An antibody Fv against a Bacillota (2Fe-2S) ferredoxin domain

The surface that this antibody covers runs from a helical face of its target, across exposed strands, to the neighbouring loops, and it mixes hydrophobic side chains with polar and charged ones. The target is a (2Fe-2S) ferredoxin domain-containing protein from Bacillota. Every structure and every verdict on binding here comes from computation rather than experiment.

Target sequence: MKVVVCIGSSCHIKGSRFVVEKLQELISKNNLEDRVELSGTFCIGRCQDGVCVTVDDKFFSVTPETTEDFFQKEVLARL

Starting Fv: VH: QVQLVQSGAEVKKPGASVKVSCKAFGYIFTDSDIHWVRQAPGQGLEWVGWIMVDVGLTNYAQKFQGRVTMTRDTSISTAYMELSRLRSDDTAVYYCARLIYTEEYLDIWGQGTMVTVSS VL: DIQMTQSPSSVSASVGDRVTIACRASESILDELNWYQQRPGKAPQLLIYAASSLQSGVPSRFSGSGSGTDFTLTINSLQPEDFATYYCQQMFGSYPTFGGGTKLEIK

In silico complex, binder last:
């Protein structure tokens, strides 16, 4: 499973660094380092309502506050 | 003054590994990503990969996946690139370059490290 | 990977000339295109970011334009220090890629 977080300047002001840190923590806490590949990307042109995140090319808008719910529903539940 | 200073030239045999260092001066190292770009003699620029300095997250070009490891030591403001199973076509100058997190360009480059792979 | 194609691969010009260098992306990169100058034996230096924005300290004779797939770098009134190799670079995809370079030589 590939999770890609937008780290471009627009997503940075919306908290992309905090989203990345939280996802790393959740992946580690659940022992998923071998099953989930977390990476960053530059602009994907859809950074309106939060941090742009893709899971196997499926688009999501994630905030620091919604990151754990996103992980449970779209990452962990989909393994 | 903002500066990236790289380790000295290396001569290696095929099959060996090389580790190049890139030390940052004059700015907050954890506010940046470090990109690695190489240039074979007489050739263009080729992106190798990056590291997000604060969290240690990496991304590598496909052709280097499995042979390259990028790390950093934030206590000494230094990034590293290690390339294993060297072959003659890995002969190149290896540059580190800074991307400040809010930007989408490489504004400060190291002086380059020549890595020569020969029998 | 997003492939970047530069043309011409080399150009000869005189001091005072106007030179245009083209860069084409294999798919739309919006305006996420940077230009770098590399003098012989030196590291690259940023000239232009976001297709048309001049980096601080870059002379106004340099300009960039374009969006989508087609981009140009223009140097008005060439100076002796402008004879170098120029690279475009996209920052849009999962990782950046560079054009093949354009060597600008004195005629």
């Amino acid at each position: 499973m590939k999770v890609v977080v937008c780290i471009g300047s627009s997503c940075h002001i919306k908290g992309s660094r905090f989203v990345v840190e939280k996802l790393q923590e959740l992946i580690s806490k659940n022992n998923l380092e071998d099953r989930v590949e977390l990476s960053g990307t530059f602009c994907i042109g859809r950074c309106q309502d939060g941090v742009c995140v893709t899971v196997d090319d499926k688009f999501f808008s994630v905030t620091p506050e919604t990151t754990e719910d996103f992980f449970q529903k779209e990452v962990l539940a989909r393994l | 003054q903002v500066q990236l200073v790289q380790s000295g030239a290396e001569v290696k045999k095929p099959g060996a590994s090389v580790k190049v260092s890139c030390k940052a001066f004059g700015y907050i190292f954890t506010d940046s990503d470090i990109h690695w770009v190489r240039q074979a003699p007489g050739q263009g620029l080729e992106w190798v990969g990056w590291i997000m300095v604060d969290v240690g997250l990496t991304n590598y070009a496909q052709k280097f996946q499995g042979r390259v490891t990028m790390t950093r030591d934030t206590s000494i403001s230094t990034a590293y690139m290690e390339l294993s199973r060297l072959r003659s076509d890995d002969t190149a100058v290896y540059y580190c370059a800074r991307l400040i997190y809010t930007e989408e360009y490489l504004d400060i480059w190291g002086q380059g490290t020549m890595v020569t792979v020969s029998s | 990977d997003i492939q970047m194609t530069q043309s011409p691969s080399s150009v000869s010009a005189s001091v005072g000339d106007r030179v245009t260098i083209a860069c084409r992306a294999s798919e739309s990169i919006l305006d996420e295109l940077n230009w770098y100058q590399q003098r012989p034996g030196k590291a690259p230096q940023l000239l232009i970011y976001a297709a048309s924005s001049l980096q601080s300290g870059v002379p106004s004779r340099f300009s960039g334009s374009g969006s989508g797939t087609d981009f140009t770098l223009t140097i008005n009134s060439l100076q002796p220090e402008d004879f170098a190799t120029y690279y475009c670079q996209q920052m849009f995809g999962s990782y950046p890629t560079f054009g093949g370079g354009t060597k600008l030589e004195i005629k």

Binder residues are marked heavy or light, and numbering runs sequentially along each chain instead of following an antibody scheme. Each design in this ranked series is made from the current lead, the best variant so far, and is compared with it. The starting Fv holds that place at first.

Design 1. The edit is heavy Glu104 to Asp, in CDR-H3, where the glutamate only grazes target Gly8, Ser9 and Cys43. Basically, this edit pushes predicted binding upward, and the design becomes the current lead. The aspartate rests against target Gly8 and Ser9 and hydrogen bonds to both the backbone and the side chain of that serine. The shorter side chain probably places the same charge where these groups can engage it. Elsewhere, heavy Tyr101 gains a hydrogen bond to target Arg17, and light Gly93 pairs backbone to backbone with target Phe42. Some contacts lapse, including the salt bridge between heavy Asp54 and target Arg17.

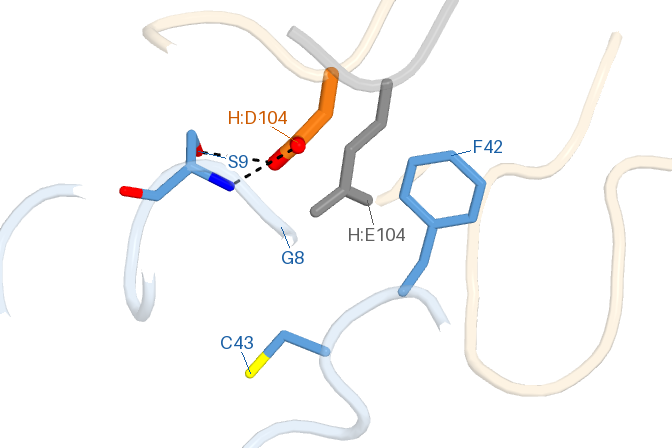
Heavy Glu104 to Asp, with the old side chain in gray, the new one in orange, and target Gly8, Ser9, Phe42 and Cys43 in blue. The close-ups each come from a single predicted structure, whose polar contacts are dashed; the description keeps to bonds found in a majority of the models.

Design 2. Heavy Leu57 to Ile, in CDR-H2, is combined with heavy Asp104 to Tyr. The leucine lies against target Leu38, and the aspartate holds target Ser9. Predicted affinity following these edits turns out lower, so neither is kept. The isoleucine touches target Val20, Leu38 and Ser39. The tyrosine spreads over target Ile7, Gly8, Ser9, His12 and Phe42 and bonds to the backbone of target Ile7, but the aspartate's hydrogen bonds are gone. Broader contact may be a poor trade for those bonds, although either edit could be responsible.

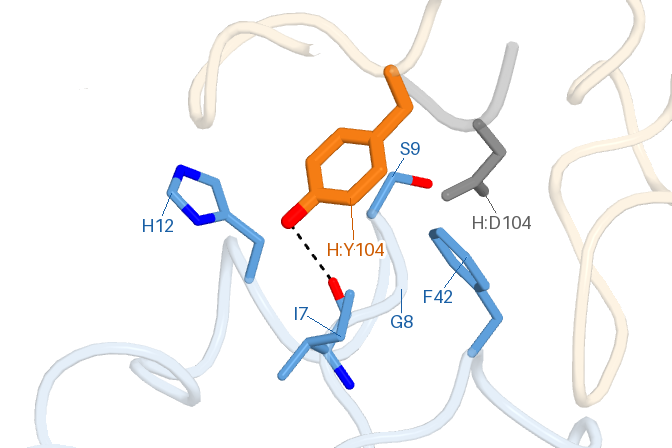
Heavy Asp104 to Tyr, with target Ile7, Gly8, Ser9, His12 and Phe42.

Design 3. The edits are heavy Asn59 to Leu, in CDR-H2, and heavy Asp104 to Asn. Heavy Asn59 hydrogen bonds to the backbone of target Gly40, and heavy Asp104 to target Ser9. Following these edits, the complex is predicted to be far less stable, and the current lead stands. The variant cannot be placed reliably on the target, so its contacts are unknown. Leucine has no side-chain group for hydrogen bonding and asparagine lacks aspartate's charge; either change might contribute.

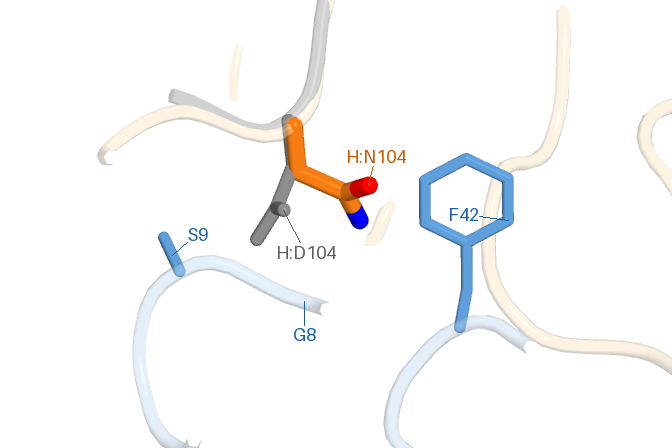
Heavy Asp104 to Asn, laid onto the earlier design's pose, with target Gly8, Ser9 and Phe42.

Design 4. Heavy Asp33 to Ile replaces a CDR-H1 residue that forms a salt bridge with target Arg17. The edit pushes computed binding upward and is carried forward. The isoleucine nestles against target Ile7 and Phe42, while target Arg17 now pairs with heavy Asp31 and heavy Asp54 and gives up its hydrogen bond to heavy Tyr101. Heavy Leu57 also reaches target Val20. The likely benefit is that a hydrophobic patch gains a matching partner while other acidic residues take over the arginine.

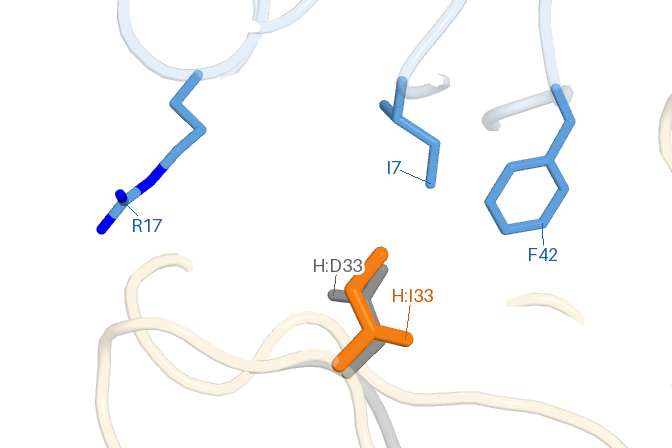
Heavy Asp33 to Ile, with target Ile7, Arg17 and Phe42.

Design 5. The edit is heavy Leu57 to Thr, where the leucine covers target Val20, Leu38 and Ser39. Modelled affinity turns out much lower, and the leucine stays. Threonine still meets target Leu38 and Ser39 but falls short of target Val20. This position appears to need enough hydrophobic reach to span the target's strand and helix, which the smaller, more polar threonine lacks.

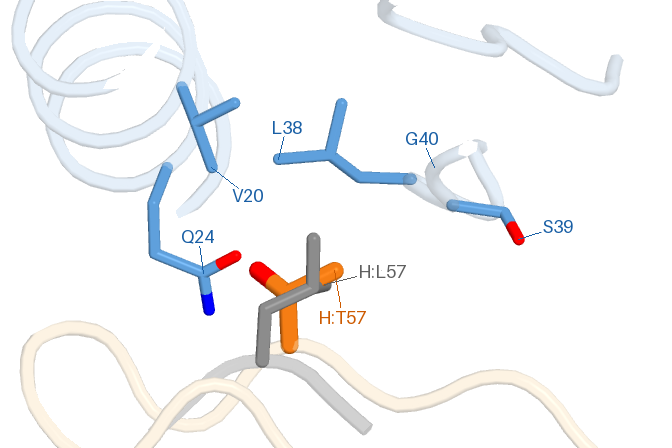
Heavy Leu57 to Thr, with target Val20, Gln24, Leu38, Ser39 and Gly40.

Design 6. Heavy Ile33 to Tyr changes the side chain that sits on target Ile7 and Phe42. Following this edit, the modelled complex is far less stable, so isoleucine is retained. The tyrosine touches target Ile7 and hydrogen bonds to its backbone, but no longer lies against target Phe42. Packing is also lost between heavy Met52 and target Ile7, and between heavy Asp104 and target Ser9. The ring is probably too bulky here, disturbing its neighbours more than a new hydrogen bond can repay.

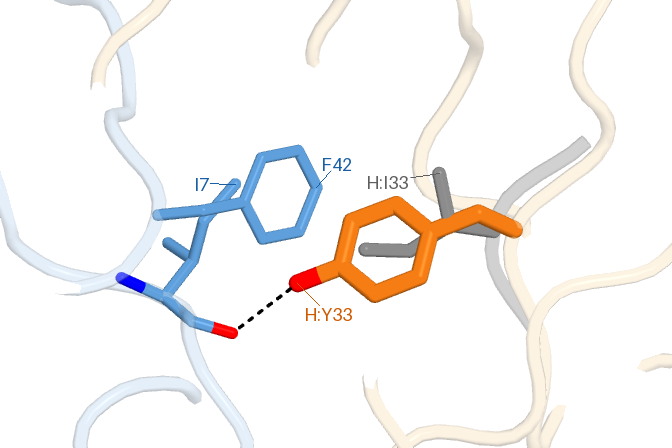
Heavy Ile33 to Tyr, with target Ile7 and Phe42.

Design 7. Heavy Met52 to Gln, in CDR-H2, comes with light Phe92 to Ser, in CDR-L3. The methionine contacts target Ile7 and Val20, and the phenylalanine contacts target Ile44. Together the edits push predicted binding sharply downward, and both are dropped. The glutamine only skims target Ile7, Arg17 and Val20, and the serine hardly reaches target Phe42, Cys43 and Ile44. Lost hydrophobic packing is the likely cause, though the share of each site is unknown.

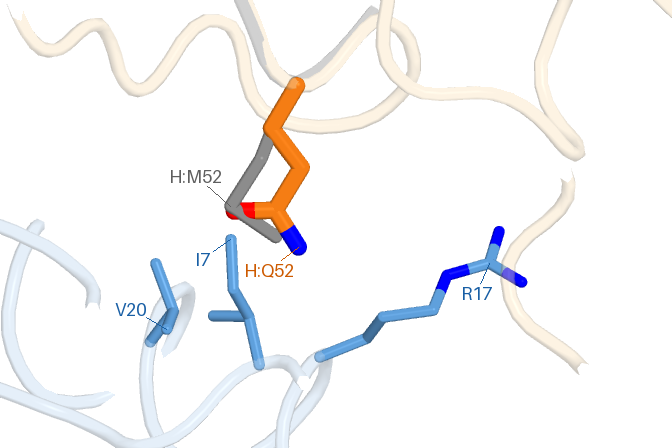
Heavy Met52 to Gln, with target Ile7, Arg17 and Val20.

Design 8. The edit is heavy Thr30 to Glu, at a CDR-H1 position whose backbone hydrogen bonds to target Arg17. Predicted affinity turns out essentially unchanged, and the current lead keeps its threonine. Glutamate makes the same backbone bond and adds no salt bridge. A contact made through the main chain plausibly depends little on this side chain.

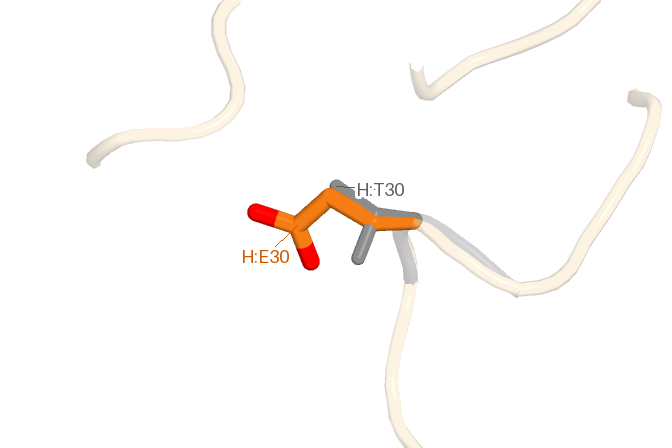
Heavy Thr30 to Glu, with no target residue near enough to be drawn.

Design 9. Heavy Val55 to Thr alters a CDR-H2 residue that leans on target Val20 and Glu21 and bonds through its backbone to target Gln24. Following the edit, the complex is predicted to be about equally stable, and valine remains. Threonine preserves the contact with target Val20 and the backbone bond, though not the packing against target Glu21. Its similar size and branched shape probably let it stand in for valine.

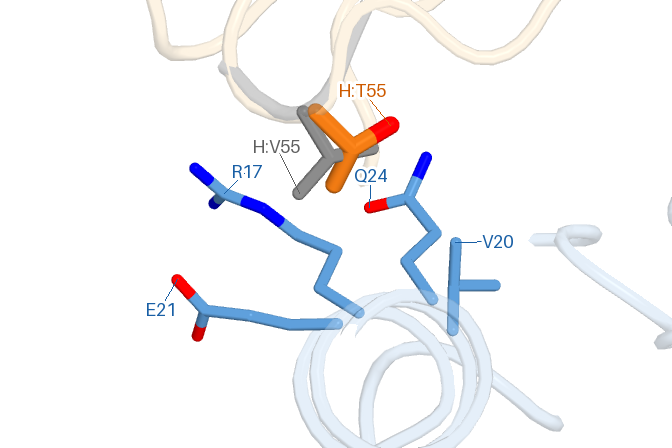
Heavy Val55 to Thr, with target Arg17, Val20, Glu21 and Gln24.

Design 10. The edit is light Gly93 to Leu, in CDR-L3. The glycine's backbone hydrogen bonds to target Thr41 and to the backbone of target Phe42. Basically, the edit pushes expected binding downward, and it is set aside. Leucine merely brushes those residues, the hydrogen bonds disappear, and light Pro96 comes away from target Phe42. Glycine's small size and conformational freedom seem to let this loop approach closely.

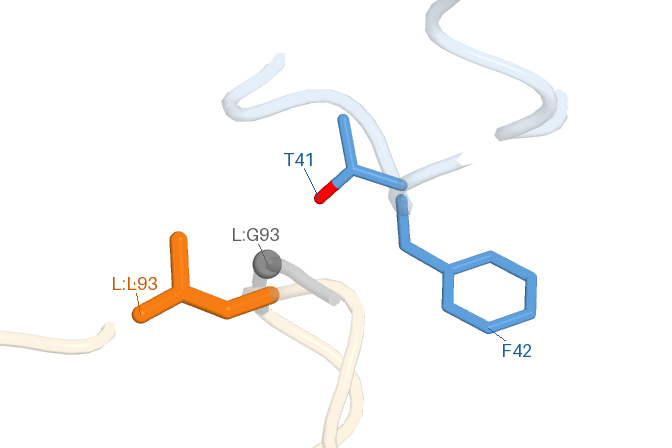
Light Gly93 to Leu, with target Thr41 and Phe42.

Design 11. Light Ser94 to Gln changes the adjacent residue, which bonds to target Thr41 through both backbone and side chain. Computed affinity following the edit turns out higher, making this design the current lead. Glutamine keeps the backbone bond, while its side chain now bonds to target Ser39. Its greater length may give it a better-placed partner along the target strand.

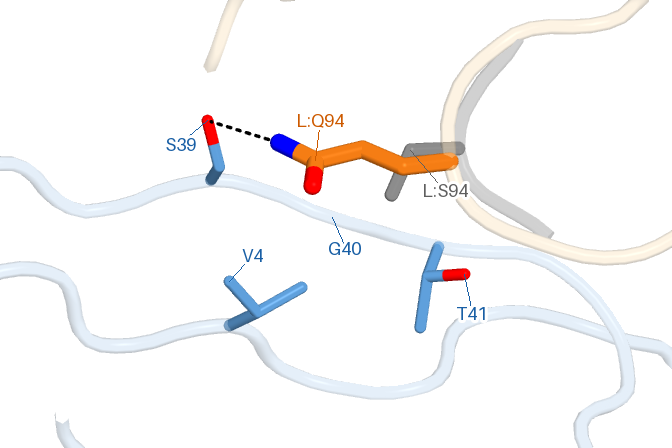
Light Ser94 to Gln, with target Val4, Ser39, Gly40 and Thr41.

Design 12. Heavy Leu57 to Tyr is paired with heavy Asn59 to Arg. The leucine spans target Val20, Leu38 and Ser39, while the asparagine now makes only faint contact with target Ser39 and Gly40. Following these edits, the predicted complex is much less stable, and neither is adopted. The tyrosine lies against target Val20, Gln24 and Leu38 and bonds to target Gln24, and the arginine bonds to target Ser39. Meanwhile, heavy Val55 loses its bond to target Gln24, and light Gln94 its bond to target Ser39. The larger side chains seem to displace existing interactions, though their separate effects are unresolved.

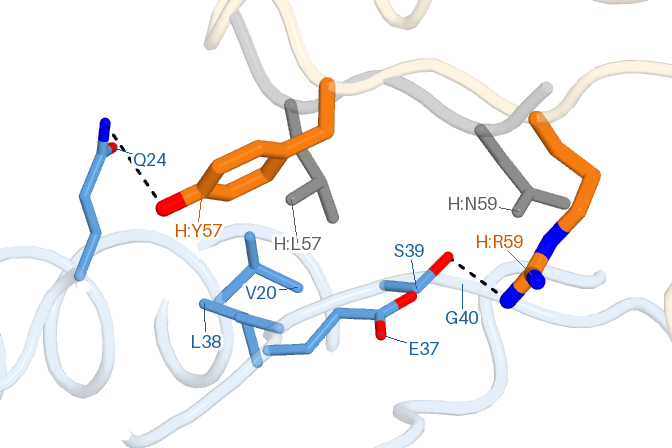
Heavy Leu57 to Tyr and heavy Asn59 to Arg, with target Val20, Gln24, Glu37, Leu38, Ser39 and Gly40.

Design 13. The edits are heavy Asp54 to Lys, in CDR-H2, and heavy Tyr101 to Ile, in CDR-H3. The aspartate forms a salt bridge with target Arg17, and the tyrosine rests on target His12 and Arg17. The pair pushes modelled binding steeply downward and is discarded. Lysine puts a positive charge beside target Arg17, and isoleucine retains only target His12. The arginine also loses its links to heavy Thr30 and heavy Asp31. Charge repulsion and the loss of aromatic cover are both plausible causes.

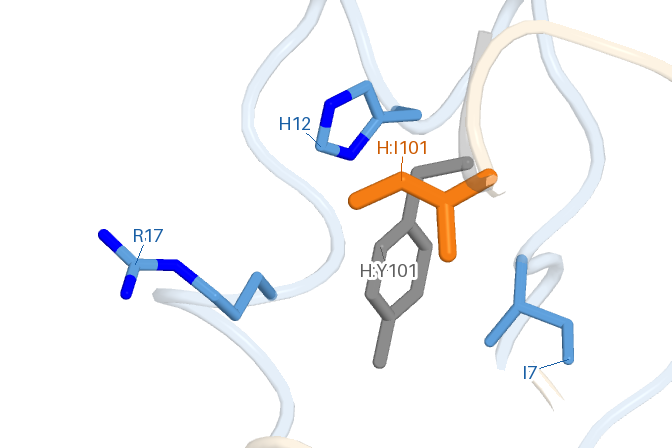
Heavy Tyr101 to Ile, with target Ile7, His12 and Arg17.

Design 14. Heavy Leu99 to Asn and heavy Glu103 to Pro both fall in CDR-H3. The leucine sits against target Phe42, and the glutamate scarcely meets target Ser9. Predicted affinity turns out higher, and both edits enter the current lead. The new residues' own contacts do not explain this, since asparagine only grazes target Phe42 and proline only grazes target Ser9. Nearby, however, the backbone of heavy Tyr101 gains a bond to target Ser9, and heavy Thr102 settles against target Ser9 and Ile13. The loop may take a better-fitting shape, but neither edit can be credited alone.

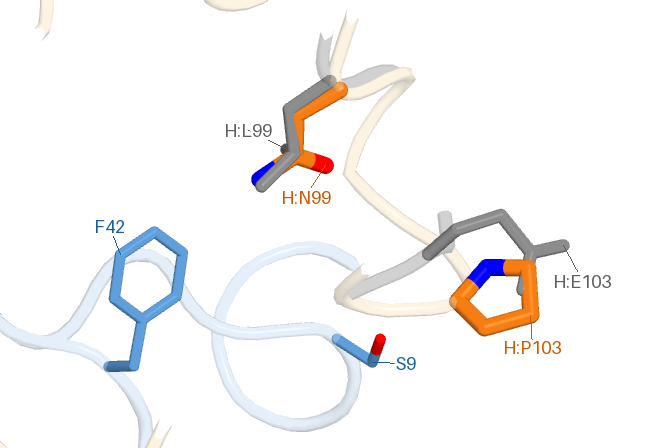
Heavy Leu99 to Asn and heavy Glu103 to Pro, with target Ser9 and Phe42.

Design 15. The edit is heavy Thr30 to Ser, where the threonine now has only marginal contact with target Arg17. Following the edit, the computed complex is about as stable as before, and the current lead is unchanged. Serine's contact is just as slight, which again suggests that this side chain contributes little.

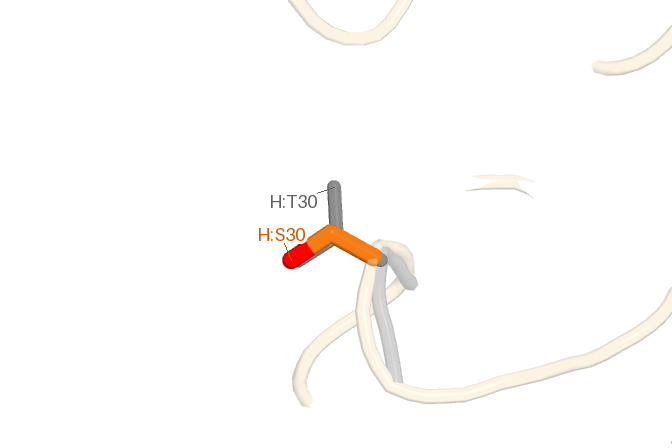
Heavy Thr30 to Ser, with no target residue near enough to be drawn.

The best of the series is design 14, which is predicted to bind far better than the starting Fv and has a confidently modelled interface. It carries heavy Asp33 to Ile, heavy Leu99 to Asn, heavy Glu103 to Pro, heavy Glu104 to Asp and light Ser94 to Gln.

Final Fv: VH: QVQLVQSGAEVKKPGASVKVSCKAFGYIFTDSIIHWVRQAPGQGLEWVGWIMVDVGLTNYAQKFQGRVTMTRDTSISTAYMELSRLRSDDTAVYYCARNIYTPDYLDIWGQGTMVTVSS VL: DIQMTQSPSSVSASVGDRVTIACRASESILDELNWYQQRPGKAPQLLIYAASSLQSGVPSRFSGSGSGTDFTLTINSLQPEDFATYYCQQMFGQYPTFGGGTKLEIK

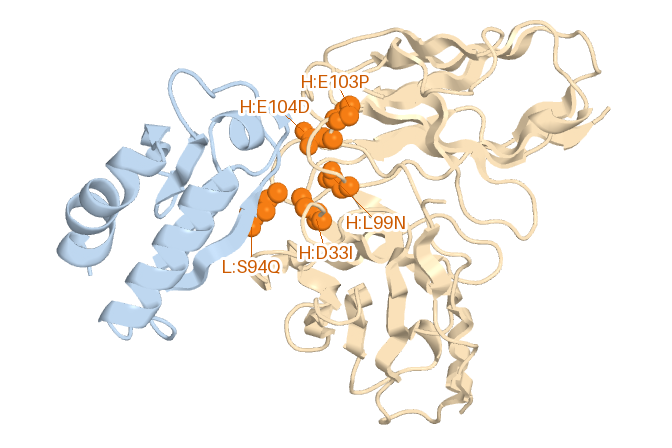
The whole final complex, with the target in pale blue, the binder in pale orange, and side chains that differ from the start as orange spheres.

Against this target, the predictions favor closely fitted hydrophobic side chains. Heavy Ile33, His35, Trp50 and Met52, with light Met91 and Pro96, cover the patch formed by target Ile7 and Phe42. Heavy Leu57 spans target Val20 and Leu38, and light Phe92 covers target Ile44. Medium-sized aliphatic residues fare best at heavy positions 33 and 57.

Around this centre, the predictions favor well-placed polar groups: a short acid at heavy 104 for target Ser9, acids at heavy 31 and 54 beside heavy Tyr101 for target Arg17, and glutamine at light 94 for target Ser39. They also favor glycine at light 93, and heavy Asn99 and Pro103 as a pair. Heavy 30 tolerates both replacements tried, and heavy 55 accepts threonine. They argue against tyrosine at heavy 33, a small polar residue at heavy 57 and bulk at light 93. With less certainty, because the edits come in pairs, they also discourage positive charge beside target Arg17, polar replacements at heavy 52 and light 92, and large side chains whose new hydrogen bonds come at the expense of existing ones.